Interviewer: The target here is an elongation factor Tu-type domain-containing protein from a eukaryote, and the binder is a nanobody. The chemical problem is a mixed surface: greasy loop residues sit right beside acidic ones, with basic and polar groups around the edge. A binder has to cover the grease without leaving the charges unanswered. Here are the two chains, each numbered sequentially from its first residue.
Target sequence: MAVFPCKLRILPEMIFNKRAPIVVGVRVEAGIVRVGTPICVPSRECVHLGRIFSIESNHKPVEEARTGMEVCIRIDPTDGETPKLYGRHFDLNDLLVSKISRESIDVMKEYFRSDLKKEDWKLMIELKESLDIS
Starting binder sequence: QVQLVETGGGSVQAGDSLTLSCAASERTLSDYTMGWYRQVPGKEREPVAALRWSDGGTNYADSVEGRFTISRDNAKNTMYLRMSSLKPEDTAVYYCAAARLLDDGSAERYWGQGTQVTVSS

Folding the sequences together gives this model.
């Protein structure tokens, strides 16, 4: 599964639903967030929040959002995982990132190399280290 | 269309207190969450605090927690930011924001014009 690297900051006036599904506004601080992206919280022992079900920008659904955009995301819990709660498992002071893996990094290198800018690959390296991926 | 007007900015000394107000043109804010941001020239706007109008629930950025208090006056459709123990690094233009989620999963979002806060050493 391809996983594009992203780093997201929660917008505090846009915390619309705190649990299953989590619905929040975010600013894309770095990288690219896409529908289907698995999201985790590095500062909370990499707790897994779920996958991006939808992204809305300026009242329109979009497939992705890039650095600098502010969008509304819906995060659905993964089947078989306990849903996570805003306020209990993470809060507005935590950054959200793509939950990348060795497998997803390899897929990006092999099939999506030209889809990422230099700064996106730098983010991938940062996340690889933050998530302790070999 | 919601119009937001910030007031209460000014210049103070480190350690002082200051209260900002944000008056909303909308008569009913029950679907809205309102918040404060601040921006230093040359830097990106950063979140400060937010208040959910329906239940009064609050959120604070770590940098201001314990020093700033967000509150509301429901009758006046006005949100407040009481800032105490002010530091020079709190110097910024403070913006009021309001947002609500629409049925289609998108958000409405509104901004005020900003009010300057300057904290001298």
């Amino acid at each position: 599964m391809a996983v594009f690297p992203c780093k997201l900051r929660i917008l505090p006036e846009m915390i619309f639903n705190k649990r299953a599904p989590i619905v929040v506004g975010v600013r894309v601080e770095a990288g690219i967030v896409r529908v289907g992206t698995p999201i985790c919280v590095p500062s909370r022992e990499c707790v897994h929040l779920g996958r991006i079900f939808s992204i809305e920008s300026n009242h329109k659904p979009v497939e992705e959002a890039r650095t600098g955009m502010e969008v509304c995301i819906r995060i659905d819990p993964t089947d078989g995982e306990t849903p996570k709660l805003y306020g209990r498992h993470f809060d507005l002071n935590d950054l959200l990132v793509s939950k990348i893996s060795r497998e997803s990094i390899d897929v990006m290198k092999e099939y999506f190399r030209s889809d990422l800018k230099k700064e996106d690959w730098k983010l991938m390296i940062e996340l690889k280290e933050s998530l302790d991926i070999s | 269309q919601v119009q937001l007007v910030e007031t209460g900015g000014g210049s103070v000394q480190a350690g002082d207190s200051l209260t900002l107000s944000c008056a909303a043109s909308e008569r009913t804010l029950s679907d809205y969450t309102m918040g404060w941001y601040r921006q230093v020239p040359g830097k990106e706007r950063e979140p400060v605090a937010a208040l959910r109008w329906s239940d009064g629930g609050t959120n604070y950025a770590d940098s201001v927690e314990g020093r700033f208090t967000i509150s509301r006056d429901n009758a006046k459709n006005t949100m407040y930011l009481r800032m105490s123990s002010l530091k020079p690094e709190d110097t910024a233009v403070y913006y009021c924001a309001a947002a609500r989620l629409l049925d289609d999963g998108s958000a409405e979002r509104y901004w005020g014009q900003g009010t300057q806060v300057t904290v001298s050493s």

Interviewer: How does the starting design meet that surface?

Designer: Everything we say about binding rests on computed structures and computed outcomes; nothing has been measured. In the model, the binder's third loop (CDR3) crosses the target's Glu13 and Phe16. Binder Arg109 forms salt bridges with target Glu13 and Glu70, while binder Leu101 covers Phe16 and Val23. Towards the edge, binder Asn59 hydrogen-bonds to target Tyr86, binder Glu44 pairs with Arg27, and binder Asp62 holds Asn93.

Interviewer: The first round puts Arg109→Thr into CDR3. What happens to binding?

Designer: It decreases, by a large margin in the prediction, so the starting design remains the working design. Arg109 makes salt bridges with target Glu13 and Glu70 and also rests against Met14. With Thr109 the model finds no placement it can trust, so there are no new contacts to read. The likely reason is charge: threonine is short and neutral, and leaves two acids without a partner.

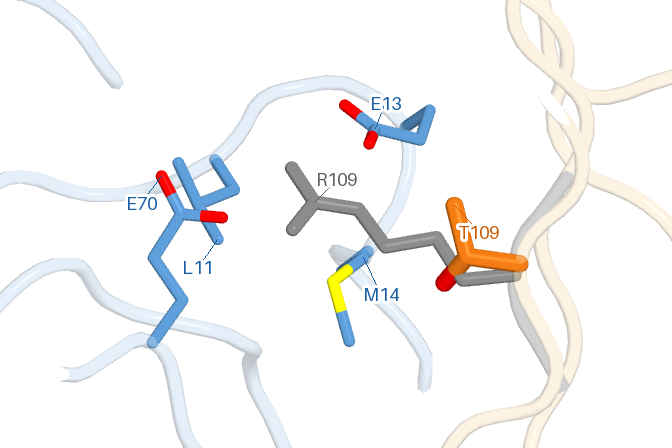
Arg109→Thr laid onto the earlier design's pose, with the old side chain gray, the new one orange, and target residues Leu11, Glu13, Met14 and Glu70 blue. Here and below, any dashes link polar atoms that lie close in one sampled model; some don't hold up in repeat predictions, and the text doesn't count them.

Interviewer: Next is Leu101→Arg, also in CDR3. Does that variant bind more tightly or more loosely than the working design?

Designer: Neither; it is predicted to bind about as well, and the working design is kept. Leu101 lies against target Phe16 and Val23, and Arg101 still touches both. Elsewhere, binder Glu44 gains packing on Arg27 and binder Ala99 loses its contact with Phe16. Arginine's long, flexible chain can probably cover a greasy patch much as leucine does.

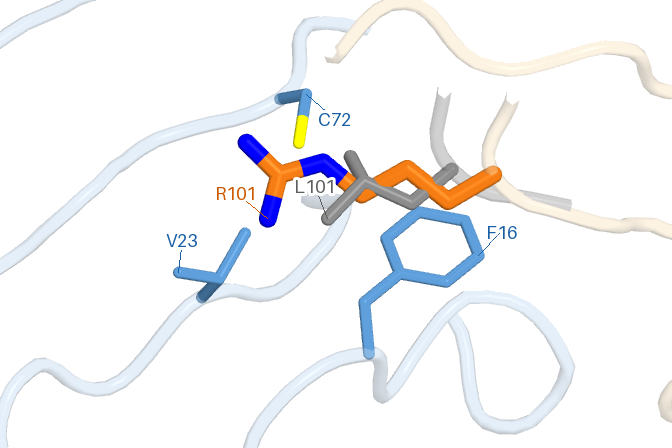
Leu101→Arg beside target residues Phe16, Val23 and Cys72.

Interviewer: This round pairs two CDR3 substitutions, Gly105→Asn + Arg109→Thr. Can I order it without worrying about losing binding?

Designer: No, binding likely drops, and far. The working design stands. Gly105 only grazes target Glu56 and Cys72, whereas Arg109 carries the salt bridges to Glu13 and Glu70. The model can't place the pair reliably. Losing the Arg109 charge is probably enough to explain the fall, since Arg109→Thr alone is predicted to do similar harm; what Asn105 contributes can't be told.

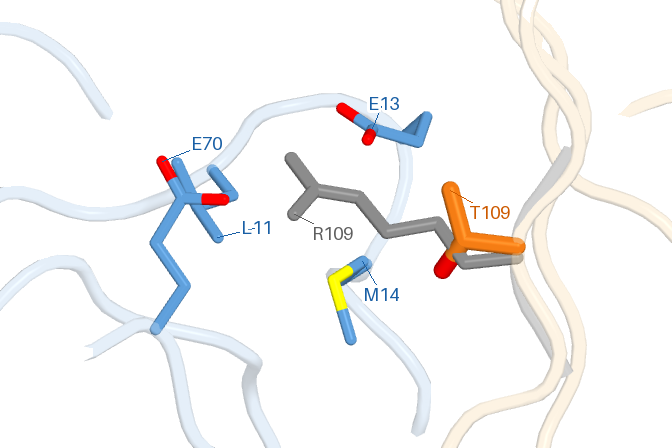
Arg109→Thr laid onto the earlier design's pose, near target residues Leu11, Glu13, Met14 and Glu70.

Interviewer: With Asn59→Ile in CDR2 + Leu101→Phe in CDR3, is binding tightened or loosened?

Designer: Loosened, by the look of the prediction, and severely; neither substitution is carried forward. Asn59 hydrogen-bonds to target Tyr86 and packs on Tyr86 and Leu92, while Leu101 covers Phe16 and Val23. No dependable pose emerges for the double variant. Isoleucine can't replace the hydrogen bond, which may hurt, but this round can't divide the blame between the two positions.

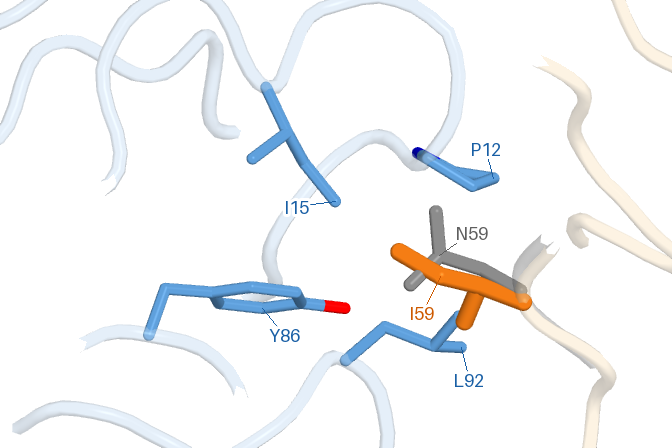
Asn59→Ile laid onto the earlier design's pose, near target residues Pro12, Ile15, Tyr86 and Leu92.

Interviewer: After Leu101→Ile, does the binder hold the target more or less avidly?

Designer: Less avidly, it seems from the prediction. The loss is plain rather than drastic, and Leu101 stays. Ile101 keeps its contact with target Phe16 but gives up Val23. Isoleucine is just as greasy as leucine, so the difference is probably one of shape: its branch sits closer to the backbone, and the side chain reaches less far.

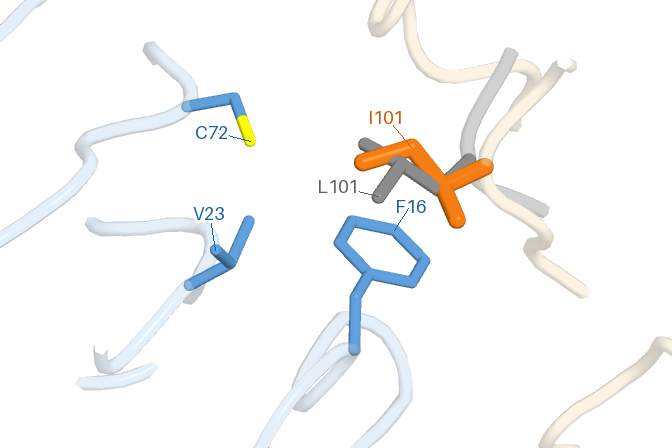
Leu101→Ile beside target residues Phe16, Val23 and Cys72.

Interviewer: Now Leu101→Phe + Ala107→Pro, both in CDR3. What happens to binding?

Designer: It decreases sharply in the prediction, and the working design is unchanged. Leu101 covers target Phe16 and Val23, and Ala107 also packs on Phe16. The model offers no trustworthy arrangement for the pair. Proline stiffens a backbone and phenylalanine adds bulk, so either could disturb the loop; the round doesn't show which one does.

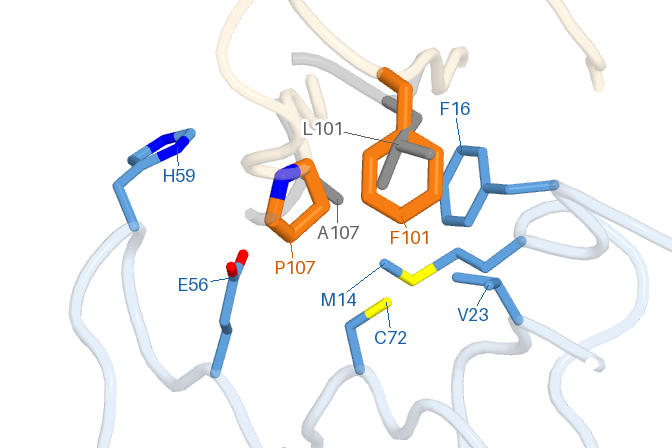
Ala107→Pro and Leu101→Phe near target residues Met14, Phe16, Val23, Glu56, His59 and Cys72.

Interviewer: Would Ser106→Phe, again in CDR3, bind more tightly or more loosely than the working design?

Designer: More tightly, according to the prediction. The gain is clear, and Phe106 enters the working design. Ser106 hydrogen-bonds to target His59 and packs on it. Phe106 gives up that bond but spreads over Glu56, His59 and Pro61. The backbone of neighbouring Ala107 also gains hydrogen bonds to Glu56 and His59, while Leu101 loses Val23. A large aromatic ring probably covers this patch better than a small hydroxyl group.

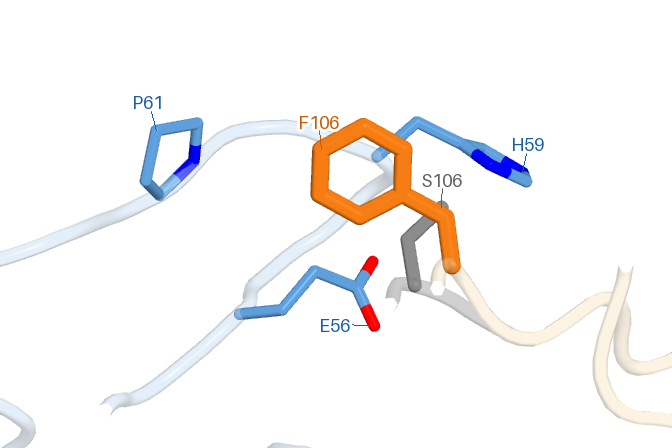
Ser106→Phe beside target residues Glu56, His59 and Pro61.

Interviewer: Can I order Ala97→Lys, in CDR3, without worrying about losing binding?

Designer: No, a large drop is expected, and Ala97 is retained. Ala97 packs on target Glu13, so a positive charge there might look attractive. Yet the model can't settle Lys97 into any convincing position. The simplest inference is size: a long side chain has to fit where a very small one sat.

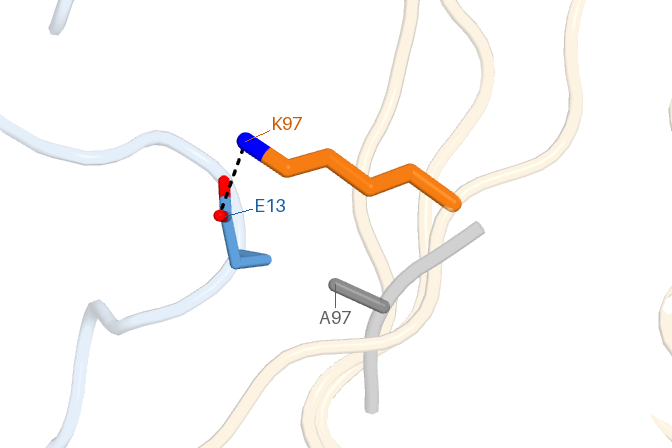
Ala97→Lys beside target residue Glu13.

Interviewer: With Thr33→Val in CDR1 + Leu101→Phe in CDR3, is binding tightened or loosened?

Designer: Loosened, and heavily, in the prediction; the working design keeps Thr33 and Leu101. Thr33 packs on target Glu13, and Leu101 now packs on Phe16 alone. The double variant yields no pose worth interpreting. Valine removes a hydroxyl group near an acid and phenylalanine brings a bulky ring, but their effects can't be separated here.

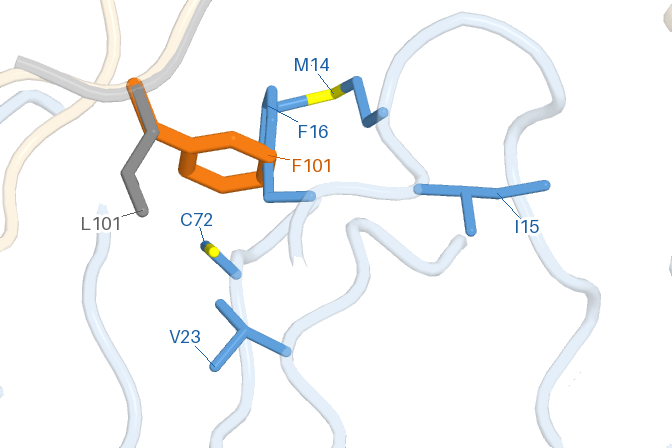
Leu101→Phe laid onto the earlier design's pose, near target residues Met14, Ile15, Phe16, Val23 and Cys72.

Interviewer: Arg109→Lys keeps the positive charge. After it, does the binder hold on more or less avidly?

Designer: Much less avidly, if the prediction is right, so Arg109 remains. It bridges target Glu13 and Glu70 and packs on Met14; with Lys109, the model has no reliable pose to show. Charge alone evidently doesn't satisfy the prediction. Arginine's broader head group is probably better suited to serving two acids at once than lysine's single amine.

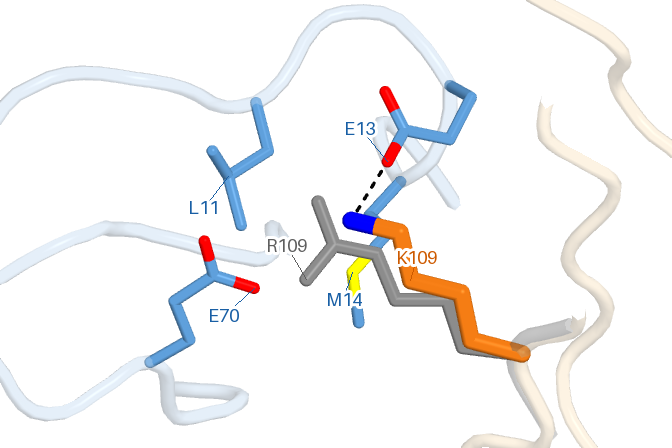
Arg109→Lys near target residues Leu11, Glu13, Met14 and Glu70.

Interviewer: What happens to binding with Ala99→Arg in CDR3?

Designer: It decreases, with a large predicted loss, and the working design stays put. Ala99 packs on target Glu13 and Phe16. Arg99 can't be placed with any certainty, so its contacts are unknown. As with Ala97→Lys, adding positive charge near Glu13 doesn't help, and the likely obstacle is the bulk of the new side chain.

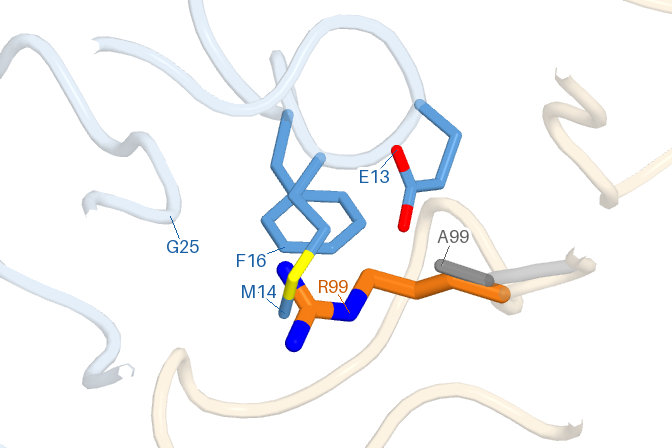
Ala99→Arg laid onto the earlier design's pose, near target residues Glu13, Met14, Phe16 and Gly25.

Interviewer: Does Thr33→Ser, in CDR1, bind more tightly or more loosely than the working design?

Designer: More tightly, by a clear predicted margin, and Ser33 joins Phe106 in the working design. Ser33 packs on target Glu13 just as Thr33 does, and binder Ala50 gains a contact with Glu13 too. Serine keeps the hydroxyl group but drops a methyl, so the small saving in space may let the surfaces sit closer.

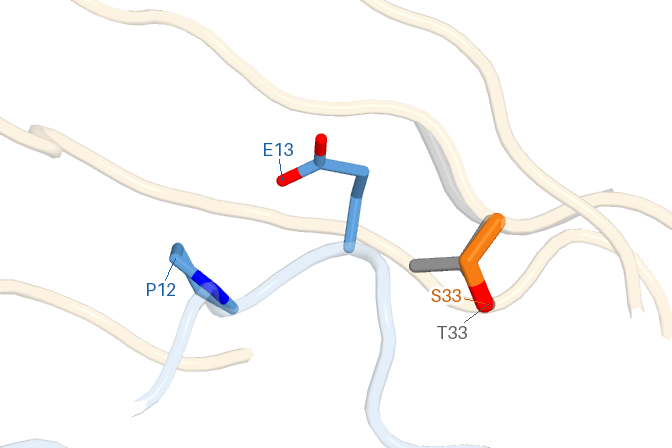
Thr33→Ser beside target residues Pro12 and Glu13.

Interviewer: Can I order Phe106→Leu without worrying about losing binding?

Designer: No, binding likely drops, plainly though not drastically. Phe106 stays. In the current model it packs on target Glu56, His59, Lys60 and Pro61; Leu106 keeps only Glu56 and His59. Leucine is greasy but smaller and not aromatic, which probably explains the thinner coverage.

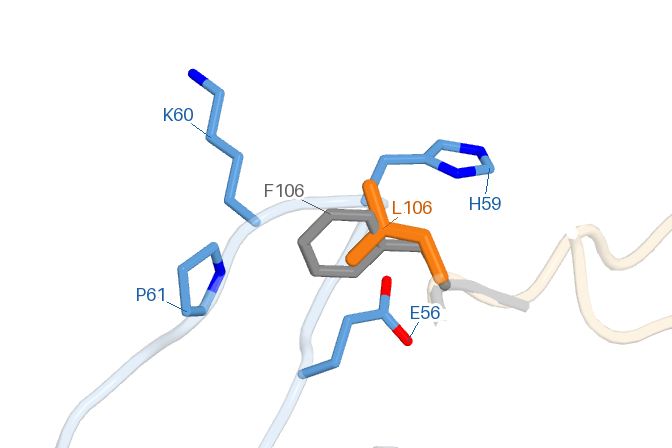
Phe106→Leu beside target residues Glu56, His59, Lys60 and Pro61.

Interviewer: With Gly35→Ser in CDR1, is binding tightened or loosened?

Designer: Seemingly neither; the prediction is about level, and Gly35 is kept. Gly35 hardly meets target Glu13, whereas Ser35 hydrogen-bonds to it and packs on it. Binder Ala107 also gains Cys72. Against that, Tyr37 loses Leu11, Pro47 loses Arg9 and Ala50 loses Glu13. The new polar contact may simply be offset by those losses.

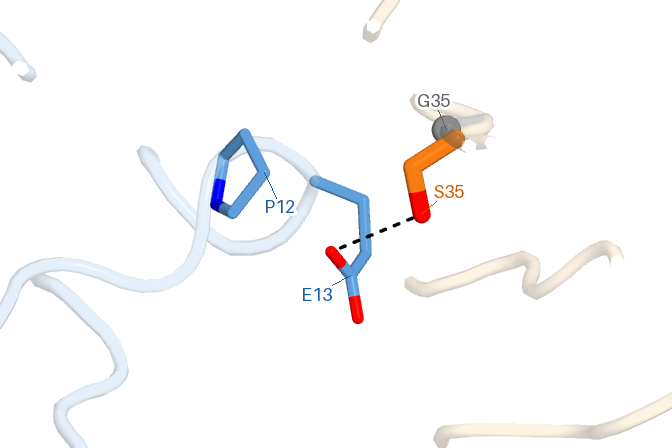
Gly35→Ser beside target residues Pro12 and Glu13.

Interviewer: After Ser33→Ala in CDR1 + Leu102→Ile in CDR3, does the binder hold on more or less avidly?

Designer: Less avidly, it seems, with a plain predicted loss; both original residues stay. Ala33 still packs on target Glu13 but has no hydroxyl group. Ile102 loses the faint touch that Leu102 has with His59, and binder Glu44 no longer packs on Arg27. The missing hydroxyl may matter, but the two substitutions can't be untangled.

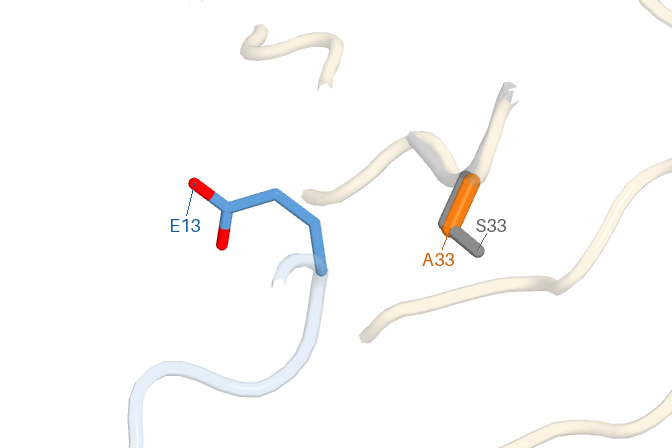
Ser33→Ala beside target residue Glu13.

Interviewer: Leu101→Phe now comes on its own. What happens to binding?

Designer: It decreases severely in the prediction, and Leu101 is retained. Leu101 packs on target Phe16; Phe101 leaves the model without a confident placement. Ring against ring might sound favorable, but a stiff, bulky phenylalanine probably doesn't fit here, while flexible arginine was tolerated in the starting design.

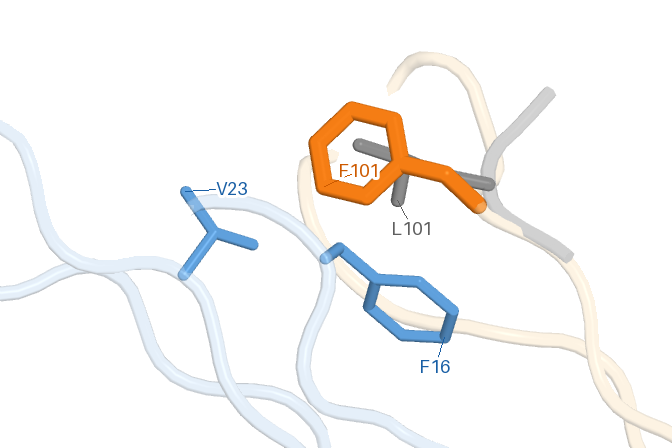
Leu101→Phe laid onto the earlier design's pose, near target residues Phe16 and Val23.

Interviewer: And Asn59→Gln in CDR2 + Leu102→Arg in CDR3: more tightly or more loosely than the working design?

Designer: Much more tightly, in the prediction, and both substitutions are adopted. Asn59 hydrogen-bonds to target Tyr86 and packs on Leu92. Gln59 keeps both contacts, packs on Tyr86 as well, and its side chain adds a hydrogen bond to the backbone of Pro12. Arg102 only skims His59, as Leu102 did, and Ala50 loses Glu13. Glutamine's extra length plausibly helps, but the pair was never split, so Arg102 may share the credit.

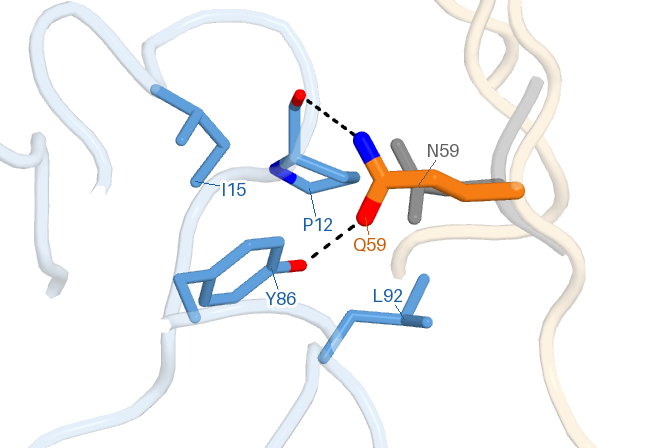
Asn59→Gln beside target residues Pro12, Ile15, Tyr86 and Leu92.

Interviewer: Which design finishes as the overall best?

Designer: That last one, carrying Thr33→Ser, Asn59→Gln, Leu102→Arg and Ser106→Phe. It is predicted to bind far better than the starting design.
Final binder sequence: QVQLVETGGGSVQAGDSLTLSCAASERTLSDYSMGWYRQVPGKEREPVAALRWSDGGTQYADSVEGRFTISRDNAKNTMYLRMSSLKPEDTAVYYCAAARLRDDGFAERYWGQGTQVTVSS

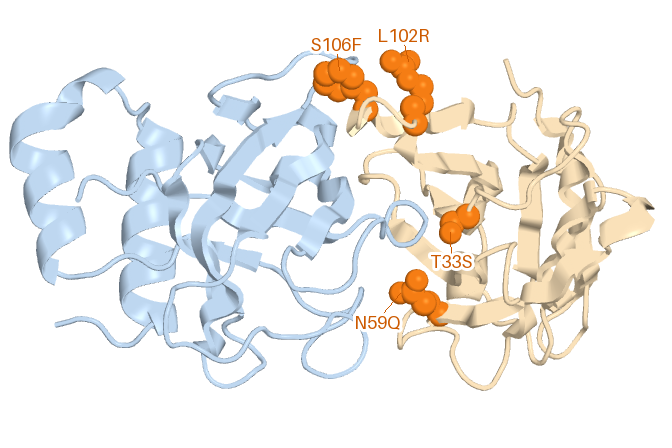
The whole final complex, with the target pale blue, the binder pale orange, and the side chains that differ from the start shown as orange spheres.

Interviewer: So what does this target want from a binder?

Designer: The predictions favor arginine at 109, facing target Glu13 and Glu70; neither threonine nor lysine substitutes for it. They favor small residues at 97 and 99, where the long, charged side chains tried are expected to cost a great deal. At 101, facing Phe16, leucine works and arginine matched it in the starting design, but isoleucine is weaker and phenylalanine should be avoided.

At 106, an aromatic ring over Glu56 and His59 is preferred to serine or leucine. At 33, beside Glu13, serine beats threonine; alanine and valine appeared only in losing pairs, so the case for a hydroxyl group is suggestive. At 59, a polar side chain that reaches Tyr86 and the Pro12 backbone looks best, though glutamine's gain is shared with Arg102 and isoleucine's failure with Phe101. Position 35 accepts glycine or serine about equally.

Tyr37 on Glu13, Glu44 on Arg27 and Asp62 on Asn93 also hold in the final model. They were never varied, so keeping them is the cautious choice. Above all, the predictions favor answering the acids with a well-placed arginine, and not adding positive charge wherever an acid is near.